# Editing an antibody Fv against Burkholderia FliT

The antibody Fv studied here covers a helical surface of the flagellar protein FliT from Burkholderia. On this surface, a tryptophan and several alanines and isoleucines form a nonpolar patch, with acidic and basic side chains around it.

Target sequence: MHDGEQINHKREAIDRVWNLTKAIKAAGANRDWPEAARLVAERSPLLLAISAPQSAPEWDILRAIYDADQSIMRDAQAAQSELRQTYHGAINAVRNTEQYQRIAQS

Starting Fv: VH: EVQLVESGAEVKKPGSSVKVSCKASGYTYSFDAIHWVRQAPGQGLEWMGGIVPDFDVKYYAQKFQGRVTITADESTSTAYMELSSLRSEDTAVYYCARNNLSPSYAMDVWGQGTTVTVSS VL: QSALTQPASVSGSLGQSVTISCTGTSSDVRKGFEVSWYQQHPGKAPNLMIYETTRASGVSNRFSGSKSGNTASLTISGLQAEDEADYYCSSFASNSRYVFGGGTKLTVL

Residues are numbered sequentially along each chain, not by an antibody scheme. All structures and binding outcomes here come from computation, not measurement.

At the start, heavy-chain F31, V52, D54, F55 and L101 gather around target W18. Each round edits the best design so far, called the parent, and is judged against it.

## Round 1: heavy-chain Y59W

Heavy-chain Y59, in CDR-H2, hydrogen-bonds to target D67. Changing it to tryptophan is scored as detrimental to predicted binding, so the parent stays.

The variant cannot be placed reliably on the target. The larger indole may fit poorly here.

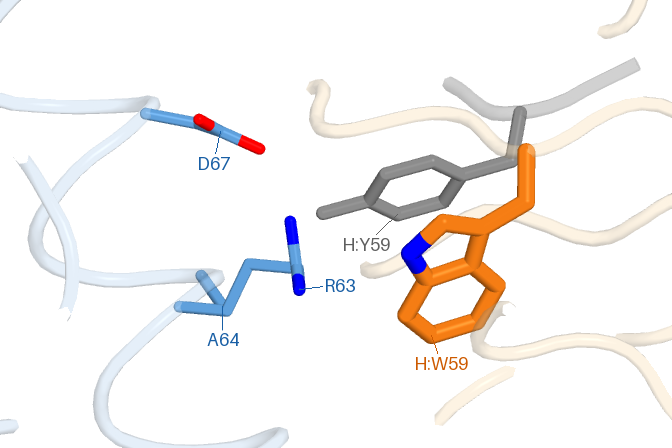
Heavy-chain Y59W, with the old side chain in gray, the new one in orange, and target R63, A64 and D67 in blue. Throughout, dashed lines are the polar contacts of just the one model drawn; only those that persist from model to model count as bonds in the text.

## Round 2: heavy-chain Y29F + light-chain F92R

Heavy-chain Y29, in CDR-H1, has no consistent target contact, while light-chain F92, in CDR-L3, rests against target D60. The computed verdict on Y29F + F92R is reduced binding, and the pair is set aside.

No dependable model of the complex emerges, and neither edit can be blamed alone.

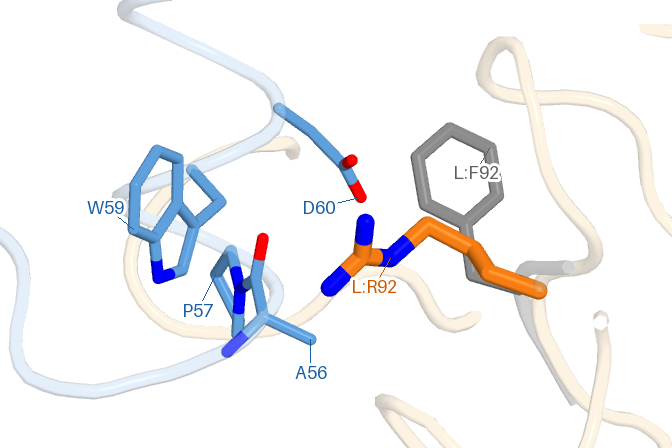
Light-chain F92R, overlaid on the parent's pose, near target A56, P57, W59 and D60.

## Round 3: heavy-chain S102R

Heavy-chain S102, in CDR-H3, hydrogen-bonds to target R11. Built from the parent, the S102R variant is predicted to be the stronger binder, and it becomes the new parent.

The arginine forms a salt bridge with target D15 and lies against target I61. These gains apparently outweigh the cost of placing a positive charge near target R11.

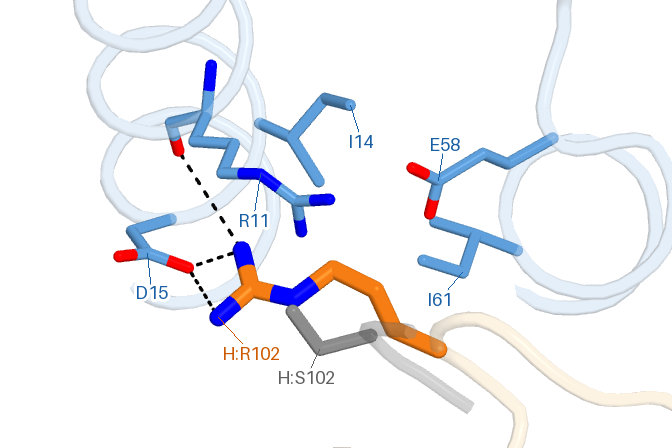
Heavy-chain S102R among target R11, I14, D15, E58 and I61.

## Round 4: heavy-chain F31Y

Heavy-chain F31, in CDR-H1, presses against target D15 and W18. If F31Y is tested, it is expected to come out about level with the parent, so phenylalanine stays.

Tyrosine keeps the contact with target W18 and hydrogen-bonds to target D15. The new bond may only repay the cost of taking water away from the polar groups.

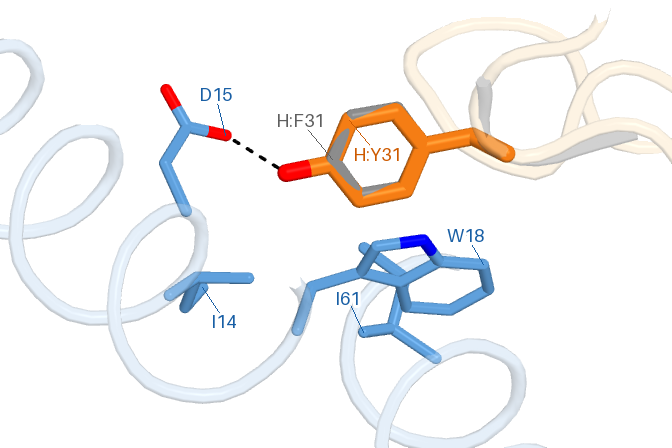
Heavy-chain F31Y beside target I14, D15, W18 and I61.

## Round 5: heavy-chain D54A

Heavy-chain D54, in CDR-H2, sits against target W18 and K22, hydrogen-bonding to the first and forming a salt bridge with the second. Scoring predicts that D54A is highly detrimental, and the parent is kept.

The variant's placement is uncertain, but alanine can make neither polar interaction, which probably explains the loss.

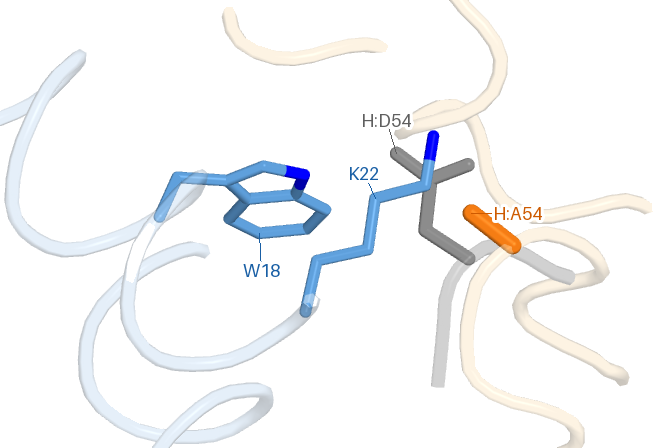
Heavy-chain D54A, overlaid on the parent's pose, with target W18 and K22.

## Round 6: heavy-chain Y59D + R102N

Heavy-chain Y59 touches and hydrogen-bonds to target D67, while heavy-chain R102 reaches target D15 and I61. The predicted verdict on Y59D + R102N is sharply reduced binding, so neither edit is kept.

There is no trustworthy structure to inspect. Aspartate could repel target D67, and asparagine cannot form the salt bridge to target D15; either or both may matter.

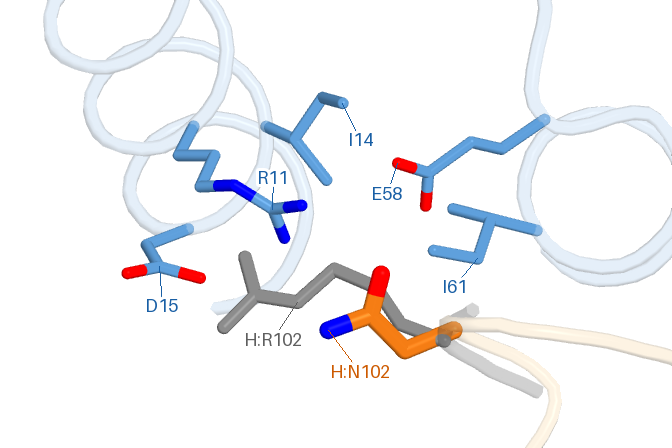
Heavy-chain R102N, overlaid on the parent's pose, near target R11, D15 and I61.

## Round 7: heavy-chain D54S + N99D

Heavy-chain D54 engages target W18 and K22, whereas heavy-chain N99, in CDR-H3, only grazes target D60. Made from the parent, D54S + N99D is modelled as much the weaker binder and is dropped.

Its binding geometry is unresolved. Losing D54 is a plausible cause, given round 5, though a new acid near target D60 could also hurt.

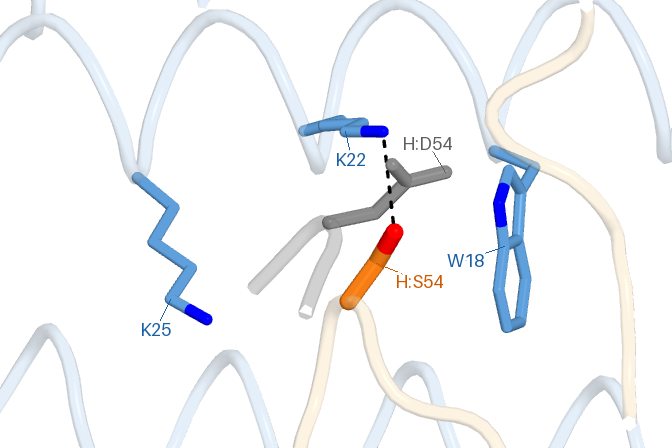
Heavy-chain D54S with target W18, K22 and K25.

## Round 8: heavy-chain P103E

Heavy-chain P103, in CDR-H3, makes no lasting contact with the target. In a test, P103E would be expected to finish ahead of the parent, and it is carried forward.

The glutamate merely brushes target P57, which hardly explains the gain. Elsewhere, heavy-chain Y105 picks up contact with target A56, and light-chain F92 with target D60. Removing proline's backbone constraint may let the loop settle better.

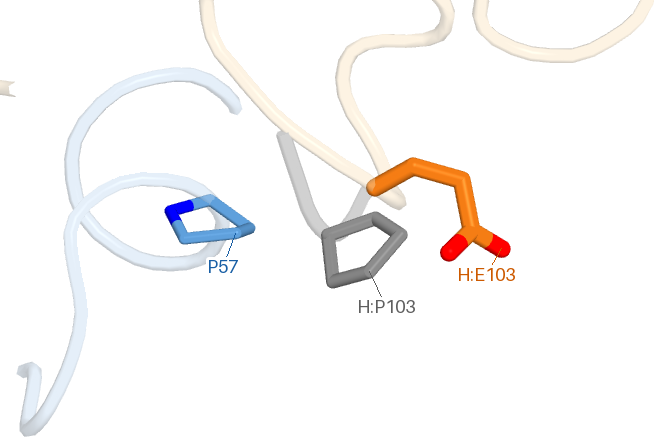
Heavy-chain P103E near target P57.

## Round 9: heavy-chain R102T

Heavy-chain R102 holds its salt bridge to target D15. The R102T variant is scored as very detrimental to predicted binding, so arginine remains.

No convincing bound arrangement is found. Short, neutral threonine presumably lacks both the reach and the charge to pair with that aspartate.

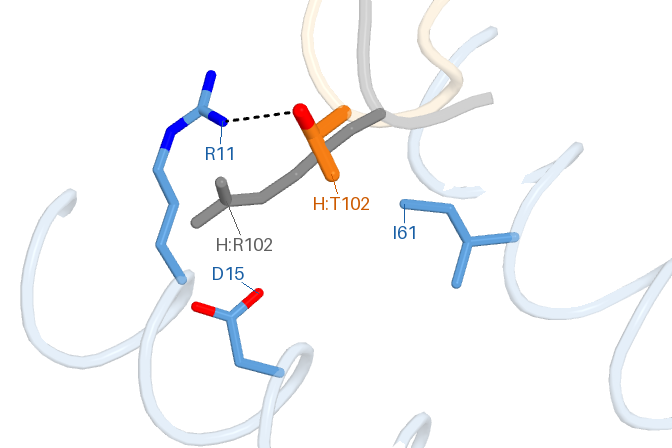
Heavy-chain R102T beside target R11, D15 and I61.

## Round 10: heavy-chain F31N + V57L

Heavy-chain F31 now contacts target D15, W18 and I61, and heavy-chain V57, in CDR-H2, covers target D67 and A68. For F31N + V57L, the computed verdict is greatly reduced binding, and the parent stands.

Leucine keeps valine's partners, but asparagine retains only target W18. Heavy-chain F55 loses target I65, heavy-chain Y105 loses target A56, and light-chain F92 shifts from target D60 to R63. The missing ring is the likelier cause, although the pair does not isolate it.

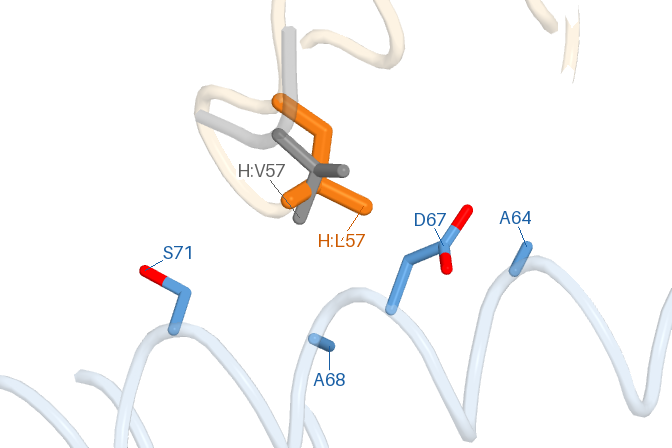
Heavy-chain V57L with target A64, D67, A68 and S71.

## Round 11: heavy-chain F31P

Here heavy-chain F31, lying against target D15, W18 and I61, is edited alone. Built from the parent, F31P is predicted to be by far the weaker binder and is discarded.

Proline touches only target W18, while heavy-chain R102 gains contact with target R11. An aromatic ring seems necessary to span this patch, and proline may also distort the loop.

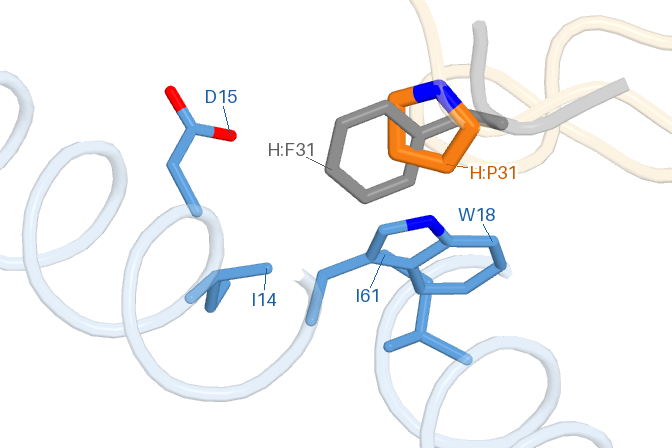
Heavy-chain F31P near target I14, D15, W18 and I61.

## Round 12: heavy-chain F55L + light-chain F92R

Heavy-chain F55, in CDR-H2, nestles among target W18, T21, K22, A64, I65 and A68; light-chain F92 leans on target D60. If tested, F55L + F92R is predicted to come out ahead, and both edits join the parent.

Leucine keeps the same partners, and arginine forms a salt bridge with target D60. Heavy-chain R102 gains contact with target R11, while heavy-chain D54 loses its salt bridge to target K22 and heavy-chain Y105 leaves target A56. The new charge pair may help, but F92R also belongs to the losing pair of round 2, so neither edit earns sole credit.

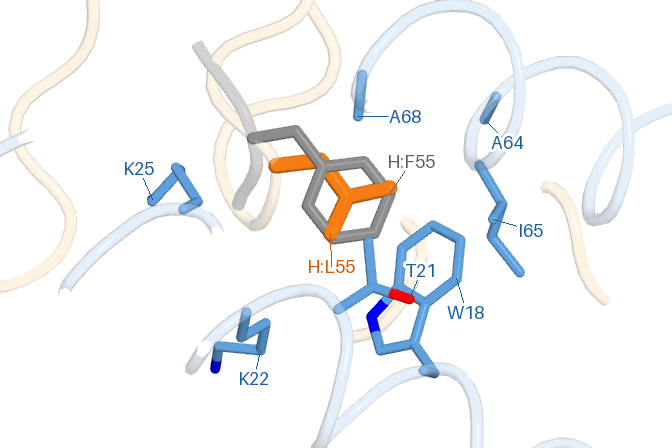
Heavy-chain F55L among target W18, T21, K22, A64, I65 and A68.

## Round 13: heavy-chain E103V

Heavy-chain E103 only skims target P57. Scoring E103V predicts an inconsequential change, so glutamate stays.

Valine's contact is just as faint. That such different side chains fare alike suggests that round 8 owes more to removing proline than to adding charge.

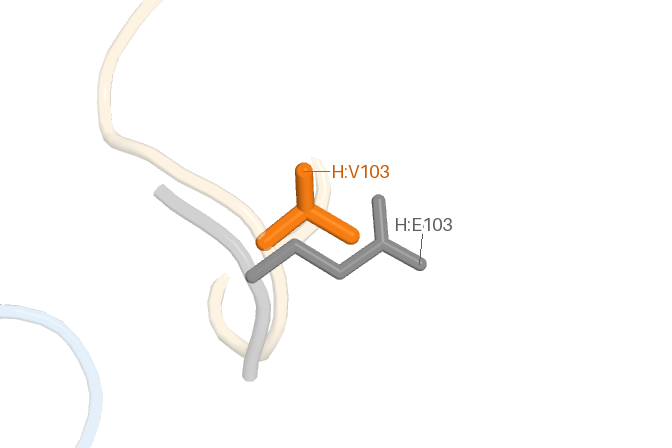
Heavy-chain E103V, with no target residue near enough to draw.

## Round 14: heavy-chain L55T + D56L

Heavy-chain L55 occupies the patch between target W18 and A68, and its CDR-H2 neighbor D56 lightly touches target K25. The modelled verdict on L55T + D56L is much weaker binding, leaving the parent unchanged.

Threonine reaches only target W18 and A68, and the new leucine finds no stable partner. Heavy-chain D54 regains its salt bridge to target K22, and light-chain S96 hydrogen-bonds to target D67. Lost nonpolar packing probably outweighs these gains, though D56L may share the blame.

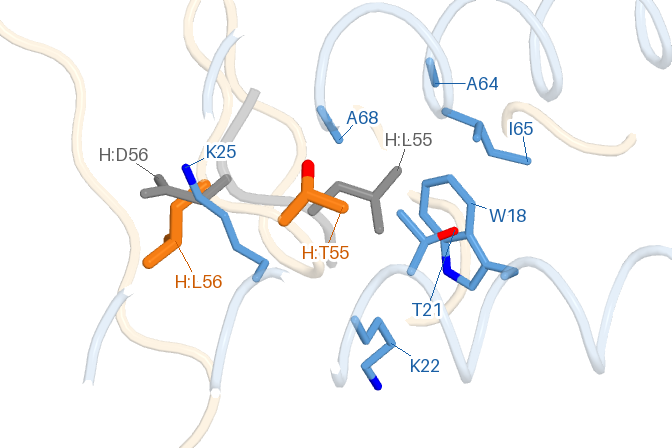
Heavy-chain L55T + D56L with target W18, T21, K22, K25, A64, I65 and A68.

## Round 15: heavy-chain Y59N

Heavy-chain Y59 still lies against target D67 and hydrogen-bonds to it. Derived from the parent, Y59N is predicted to be neither clearly stronger nor weaker, and tyrosine is retained.

Asparagine scarcely reaches target D67, so the hydrogen bond appears dispensable. This points toward bulk as the problem with tryptophan in round 1.

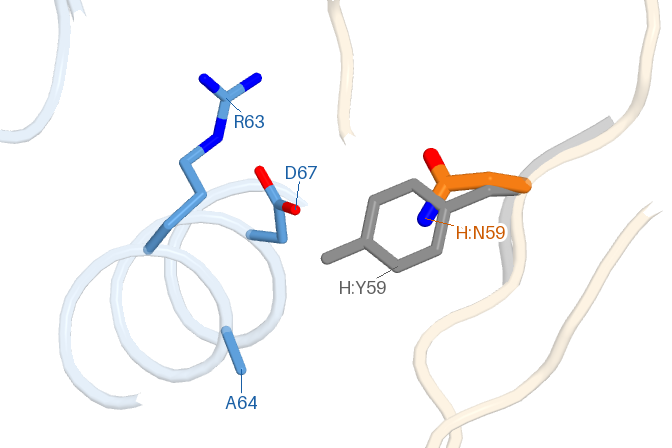
Heavy-chain Y59N beside target R63, A64 and D67.

## The resulting design

The best design comes from round 12 and carries heavy-chain F55L + S102R + P103E with light-chain F92R. Its predicted binding is far better than that of the start, and its interface is modelled with confidence.

Final Fv: VH: EVQLVESGAEVKKPGSSVKVSCKASGYTYSFDAIHWVRQAPGQGLEWMGGIVPDLDVKYYAQKFQGRVTITADESTSTAYMELSSLRSEDTAVYYCARNNLRESYAMDVWGQGTTVTVSS VL: QSALTQPASVSGSLGQSVTISCTGTSSDVRKGFEVSWYQQHPGKAPNLMIYETTRASGVSNRFSGSKSGNTASLTISGLQAEDEADYYCSSRASNSRYVFGGGTKLTVL

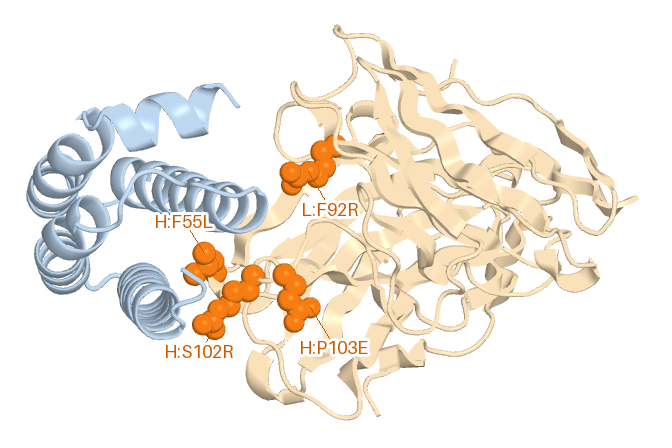
The whole final complex, with FliT in pale blue, the Fv in pale orange, and side chains that differ from the start as orange spheres.

## What FliT wants from a binder

The predictions favor enclosing target W18 with an aromatic ring at heavy-chain 31, aspartate at heavy-chain 54, and a sizeable nonpolar side chain such as leucine at heavy-chain 55. The aspartate's hydrogen bond may matter more than its salt bridge, which the best design lacks.

They also favor arginine at heavy-chain 102, facing target D15. Light-chain R30 and R92 likewise pair with target D60 in the final model, though their individual worth is untested.

Heavy-chain 59 accepts tyrosine or asparagine, and heavy-chain 103 accepts glutamate or valine. The predictions argue against tryptophan at the former and proline at the latter, and most strongly against giving up the heavy chain's ring at 31, aspartate at 54 or arginine at 102.